# Side-chain edits in a minibinder against a Paenibacillus AbiEii toxin

The starting design is a helical minibinder of 63 residues, modelled against the strands and neighbouring loops of the nucleotidyl transferase AbiEii toxin from a Paenibacillus type IV toxin-antitoxin system.

Target sequence: MDNAEPLLQAIEIIARAAAPAGAQWLIGGSTGLLLRGLELAVPPRDLDLYADDEAAGIMHEALRAYAVDEPQLSVSPIYRSVLSHYNVSGVQVELVGGFVVESGSNRYAVEVEDVLNPLRTPVAAGPYTVGVAPLAHELWFNVLRAREDRVALIAARMRKEQGLHTDALRLIASRNRLSAELRQHVSQLLI

Starting binder sequence: SLREIFRRRFLERYGYESDQFDEFMEEFLRRYRRSGRRLSLEELLDEGFEEYEKMINEEFRGI

Computed backbone of the complex, before any changes:
């Protein structure tokens, strides 16, 4: 928890700056895992935020005082996103807008407003309540990018929290193109 | 020109024009010209795109 204090301070600043605009955004990636109490081999020093494309634009305007660049589309065989970067009280922040992850025939389009925000875990950051992306998102994401260290860590936590993540995993799968083989693999991780 | 070929190939592969790719491509081609290596056009394109895609994937590794 001591190494999370700078991150929480930056999160509070972001929450304050973004509150008037009302955009929906979530904390994700390694910082989201840290805030859930998962023990990462290398503690994160950076923040990763998720937002849908429109919300990411609203967030950029709200965070413009901290911006180190302008939003830029970034596409590779695996990833599609509109990325922008900020320095908030010395913490590097990446806003991942409209995130899509592809692997073979599998496609996961991250839907913050419609899917992840209703499933979020609330976390206090000073006077603000901010959202952390559900573990179900992080499991699908890390399975698709083949981050087996992250997959093992997340799956172990989900096994300890039996039954709490099953509905979220199914909802994400139902809205995306995730093969029966991949869904069976993920189910086996949780046994 | 090599620039035009790289930009055209990027547009064919990804469907948009990218300042990020353009900046990468300029530095990649500068390094290639200084290296003294002689690659076929297809070898050069393959190396360039492989290096670009590794750079992008490394950016997402930290999430």
């Amino acid at each position: 928890m001591d190494n999370a204090e700078p991150l929480l301070q930056a999160i509070e600043i972001i929450a304050r700056a973004a509150a008037p605009a009302g955009a929906q955004w979530l904390i994700g990636g390694s910082t989201g895992l840290l805030l859930r109490g998962l023990e990462l081999a290398v503690p994160p020093r950076d923040l990763d935020l998720y937002a849908d494309d429109e919300a990411a634009g609203i967030m950029h305007e709200a965070l413009r005082a901290y911006a180190v660049d302008e939003p830029q589309l970034s596409v590779s065989p695996i990833y599609r996103s509109v990325l922008s970067h900020y320095n908030v009280s010395g913490v590097q922040v990446e806003l991942v807008g409209g995130f899509v992850v592809e692997s073979g025939s599998n496609r996961y389009a991250v839907e913050v407003e419609d899917v992840l925000n209703p499933l979020r875990t609330p976390v206090a950051a000073g006077p603000y309540t901010v959202g952390v992306a559900p573990l179900a998102h992080e499991l699908w994401f890390n399975v698709l990018r083949a981050r087996e260290d992250r997959v093992a860590l997340i799956a172990a936590r989900m096994r300890k929290e039996q039954g709490l993540h099953t509905d979220a995993l199914r909802l994400i799968a139902s809205r995306n193109r995730l093969s029966a083989e991949l869904r069976q693999h993920v189910s086996q991780l949780l046994i | 020109s090599l620039r035009e070929i790289f930009r055209r190939r990027f547009l064919e592969r990804y469907g948009y024009e990218s300042d990020q790719f353009d900046e990468f491509m300029e530095e990649f081609l500068r390094r290639y010209r200084r290296s003294g290596r002689r690659l076929s056009l297809e070898e050069l394109l393959d190396e360039g795109f492989e290096e670009y895609e590794k750079m992008i994937n490394e950016e997402f590794r930290g999430i």

The binder's Tyr14, Tyr16 and Gln20 lie along the target from Gln72 to Ser76. Its third helix runs past target Pro77, Tyr79 and Leu83, and its tail reaches target Phe141 and Arg145. Every structure and outcome here is a computed prediction, untested by experiment.

1. What happens when E59L replaces a glutamate with leucine in the binder's third helix? The candidate ranks far lower than the start. Glu59 rests against target Leu83, near the like charge of target Glu94, so a neutral, oily side chain looks sensible. Yet the candidate has no reliable predicted placement, and the contacts do not explain why.

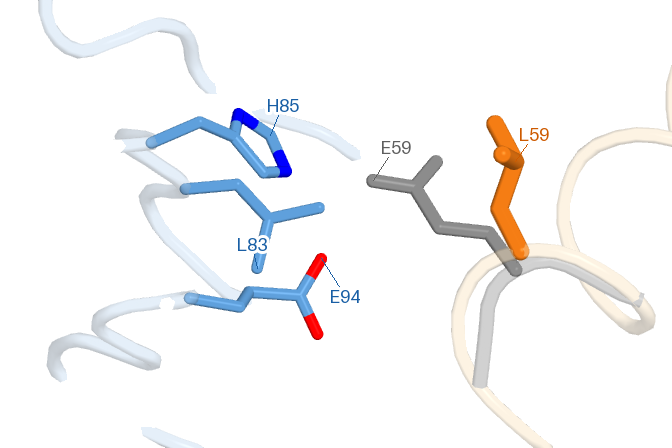
E59L overlaid on the earlier design's pose, with the old side chain gray, the new one orange, and target Leu83, His85 and Glu94 blue. The close-ups each come from a single predicted structure, whose polar contacts are dashed; the description keeps to bonds found in a majority of the models.

2. How does Y16E, in the loop after the first helix, fare? It ranks about level with the start and is not kept. Tyr16 touches target Leu73 and Val75 and hydrogen-bonds to both backbones, whereas glutamate keeps only the packing against Leu73. Binder Ser18 and Tyr52 take over the hydrogen bonds, which may offset the loss.

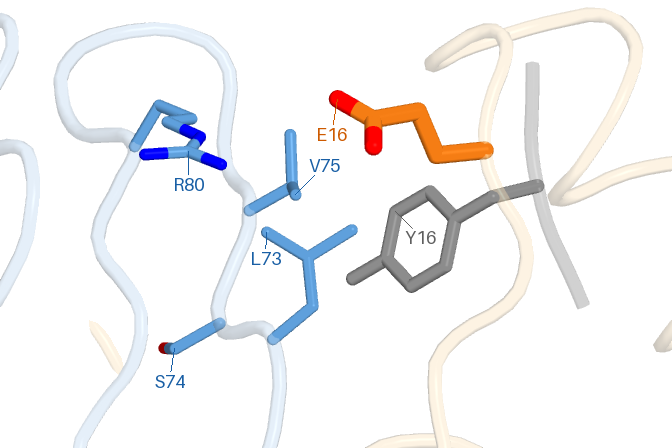
Y16E beside target Leu73, Ser74, Val75 and Arg80.

3. What does S18E do in the same loop? This candidate ranks lower. Ser18 only grazes target Gln72 and Leu73, but with glutamate the binder's position becomes uncertain. A longer, charged side chain may be hard to accommodate beside that strand, though such faint contacts offer little evidence.

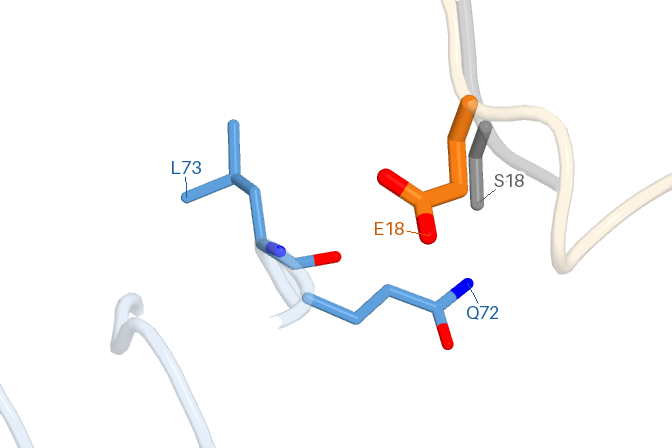
S18E overlaid on the earlier design's pose, near target Gln72 and Leu73.

4. Where does Y14D, in the first helix, leave the design? It ranks lower than the start. The tyrosine lies against target Val75 and Ser76, and no dependable arrangement emerges with aspartate. A short, charged group is probably a poor substitute for a ring covering a valine.

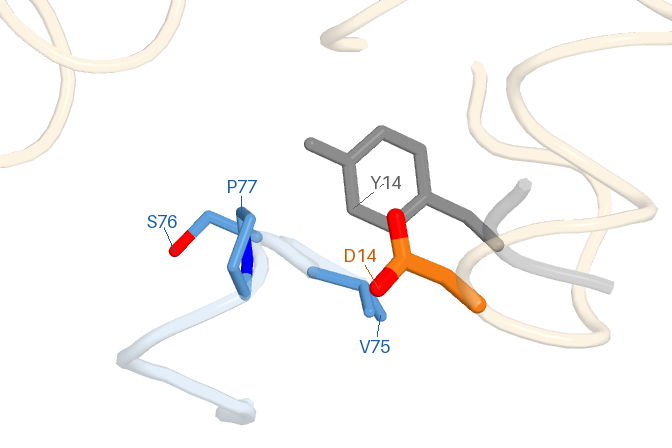
Y14D with target Val75, Ser76 and Pro77.

5. What follows when F60A exchanges a third-helix ring for a methyl group? The result ranks lower. Phe60 nestles among target Tyr79, Ser81, Leu83 and Phe99. Alanine presumably leaves this largely hydrophobic patch unfilled, and the modelled complex becomes uncertain.

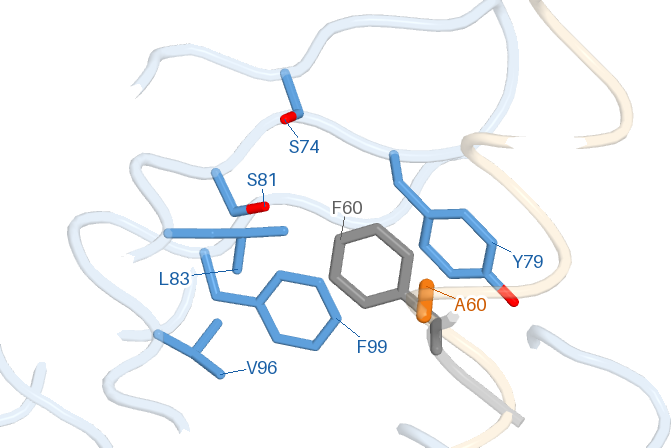
F60A among target Ser74, Tyr79, Ser81, Leu83, Val96 and Phe99.

6. How do Y16N in the loop and R61K in the third helix do together? The pair ranks lower, with no trustworthy placement. Asparagine removes the ring that meets target Leu73 and Val75. Arg61 uses its backbone to hydrogen-bond with target Arg145 and Arg147, which lysine could in principle also do, but the two effects cannot be separated.

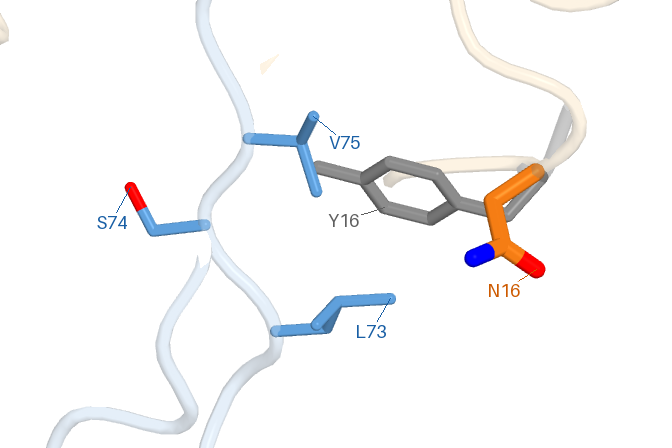
Y16N overlaid on the earlier design's pose, beside target Leu73, Ser74 and Val75.

7. What about the neighbouring edits E59Q and F60D? Together they rank lower, so the start remains the best design so far. Glutamine removes a negative charge near target Glu94, while aspartate introduces one where Phe60 meets target Tyr79, Leu83 and Phe99. Burying that charge could be costly, but the binder's placement is unclear and neither edit is tested alone.

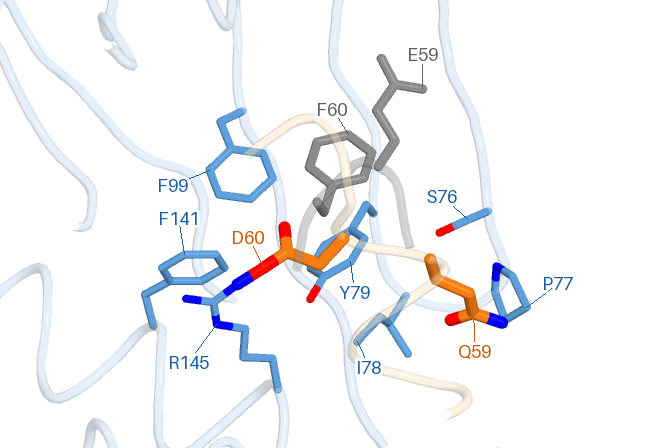
F60D and E59Q, with target residues including Tyr79, Phe99, Phe141 and Arg145.

8. What comes of F60Y, which adds a hydroxyl to the ring? The candidate ranks higher and becomes the best design so far. Tyr60 keeps the phenylalanine's contacts, also touches target Ser74, and adds hydrogen bonds to the backbones of target Ser74 and Ser81 and to the Ser81 side chain. Binder Ile63 gains contact with target Val96. Tyrosine seems to suit a hydrophobic patch with a polar rim.

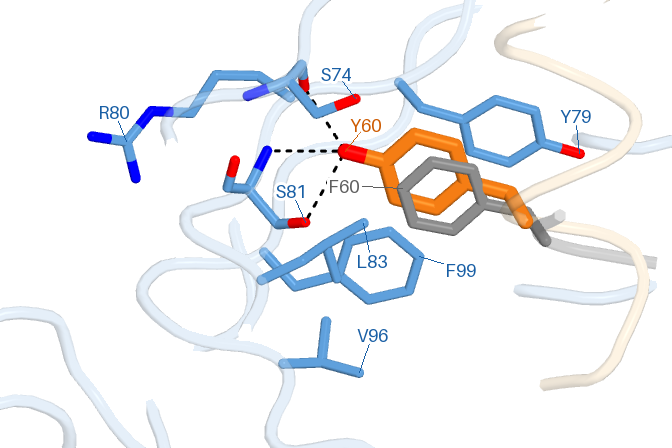
F60Y among target Ser74, Tyr79, Arg80, Ser81, Leu83, Val96 and Phe99.

9. With Tyr60 in place, how does E59L fare? It ranks far higher and is carried forward. In the Tyr60 design, Glu59 merely brushes target Ser74, Leu83 and Glu94, whereas leucine settles against Leu83. Hydrophobic packing and the removal of a like charge plausibly help. Since the same edit ranks far lower alongside Phe60, the benefit depends on Tyr60, perhaps because its hydrogen bonds hold the helix in position.

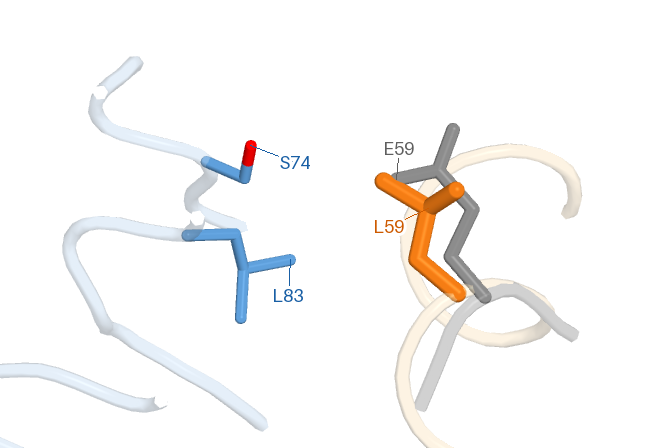
E59L beside target Ser74 and Leu83.

10. What is the effect of I56T, one helical turn earlier? The candidate ranks far lower than the best design so far. Ile56 spans target Ser74, Val75 and Ser76, but the smaller, more polar threonine reaches only Ser76. Binder Asn57 also loses its contacts with target Ser76 and Tyr79, and binder Tyr16 its hydrogen bond to target Leu73. New contacts elsewhere apparently cannot compensate, suggesting that isoleucine helps seat its neighbours.

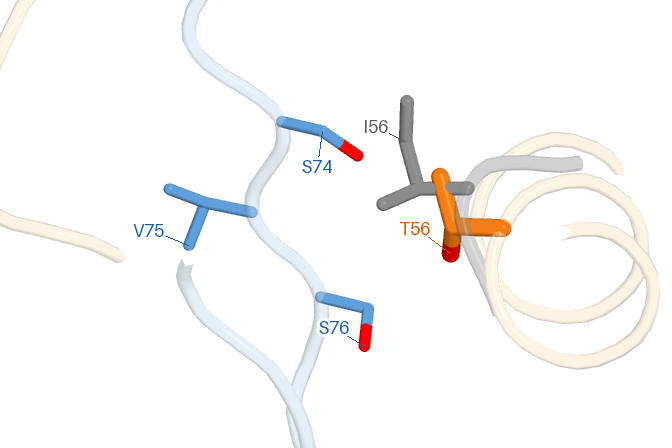
I56T against target Ser74, Val75 and Ser76.

11. How does the design respond to K54E and N57D, both in the third helix? It ranks higher, and both edits are kept. Binder position 54 makes no lasting target contact before or after. Asp57, like the asparagine, hydrogen-bonds to target Ser76 and leans on target Tyr79, while binder Ile63 loses contact with target Phe99. These contacts do not explain the gain. Added negative charge may suit a site bearing several arginines, but neither edit can be credited alone.

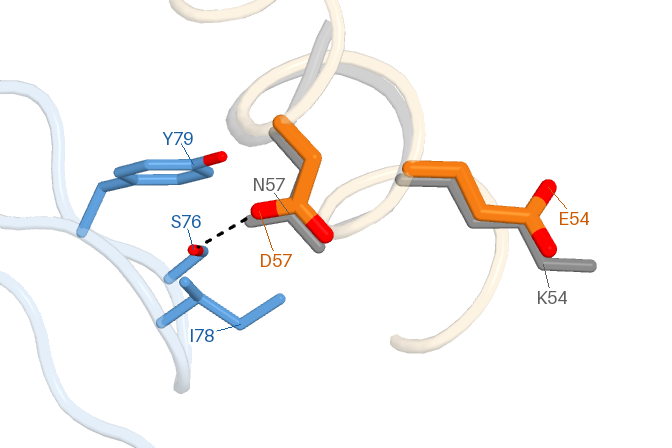
N57D and K54E, with target Ser76, Ile78 and Tyr79.

12. What does I63Y do at the binder's last residue? This candidate ranks far lower. Ile63 fits among target Asp48, Tyr50, Val96 and Phe141, and its backbone hydrogen-bonds to target Arg145 and Arg150. With tyrosine there is no reliable docked arrangement, possibly because the rigid ring is too large for that space.

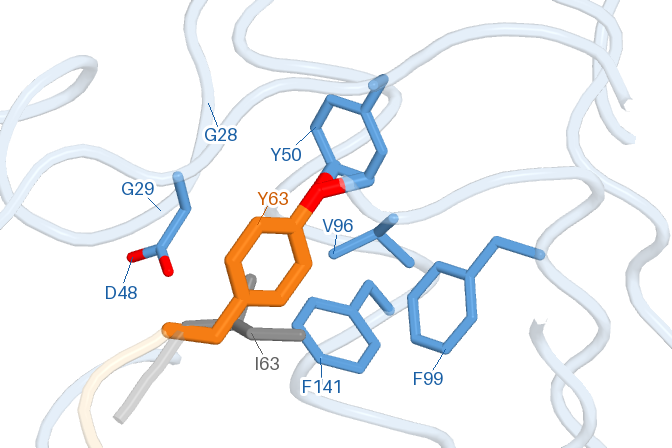
I63Y among target Gly28, Gly29, Asp48, Tyr50, Val96, Phe99 and Phe141.

13. Where does D57H place the design? It ranks lower than the best design so far. Histidine preserves the contacts with target Ser76 and Tyr79 and adds one with target Ile78, while binder Ile56 loses touch with target Val75. That loss, or the missing negative charge, may outweigh the extra packing.

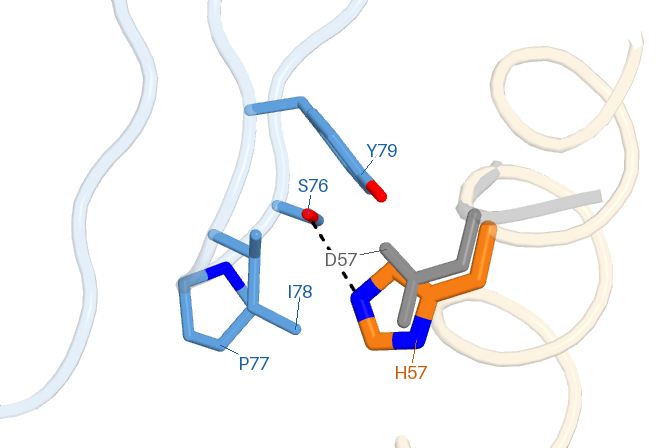
D57H near target Ser76, Pro77, Ile78 and Tyr79.

14. What happens when L59Y puts a ring next to binder Tyr60? The edit ranks lower. Both side chains rest on target Leu83, but binder Tyr60 no longer packs against target Ser74, even as binder Ile63 regains target Phe99. The bulkier residue may nudge its neighbour out of its preferred fit.

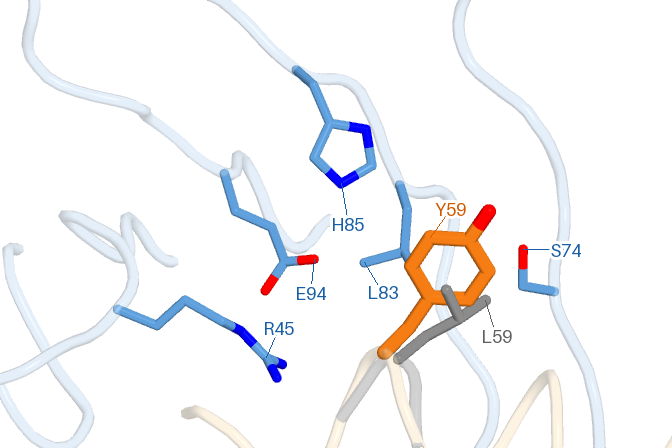
L59Y with target Arg45, Ser74, Leu83, His85 and Glu94.

15. How do Y16R in the loop and I63M in the tail fare together? They rank far lower. Arg16 still touches target Leu73, but loses the hydrogen bond to it and the packing against target Val75, and brings positive charge near target Arg80. Met63 retains the isoleucine's contacts and adds target Phe99, and binder Phe10, Ser18 and Gln20 gain contacts too. Charge repulsion is a plausible cause, though methionine's flexibility could also contribute.

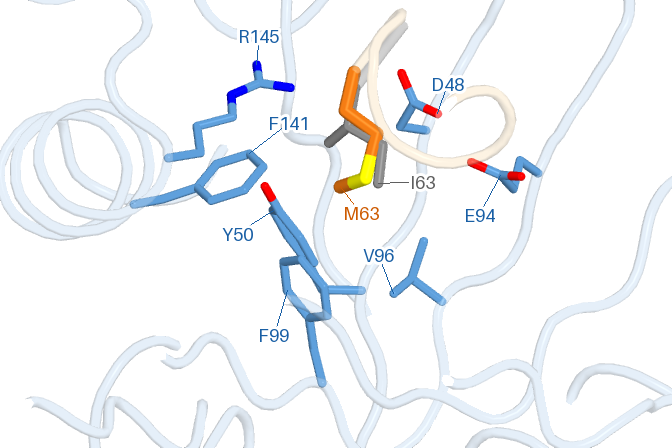
I63M among target Asp48, Tyr50, Glu94, Val96, Phe99, Phe141 and Arg145.

The best design overall is candidate 11, carrying K54E, N57D, E59L and F60Y. It ranks far higher than the start, and its interface is predicted with confidence.

Final binder sequence: SLREIFRRRFLERYGYESDQFDEFMEEFLRRYRRSGRRLSLEELLDEGFEEYEEMIDELYRGI

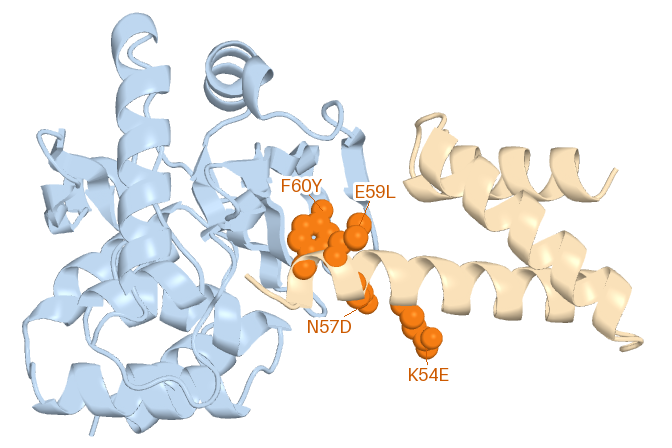
The final complex, with the target pale blue, the binder pale orange, and side chains that differ from the start as orange spheres.

Against this target, the predictions favor an interface carried by the binder's third helix and tail. Binder position 60 prefers tyrosine, which covers target Tyr79, Leu83 and Phe99 while hydrogen-bonding to the nearby serines. With that tyrosine present, position 59 prefers leucine against target Leu83. Isoleucine suits binder positions 56 and 63, and acidic residues at 54 and 57 are favored as a pair. Along the target strand, the predictions favor keeping binder Tyr14 and Ser18, while position 16 tolerates glutamate in the starting design. They disfavor shrinking binder residue 56 or 60, placing tyrosine at 59 or 63 or histidine at 57, introducing acids at 14 or 18 and, less certainly, putting positive charge near target Arg80.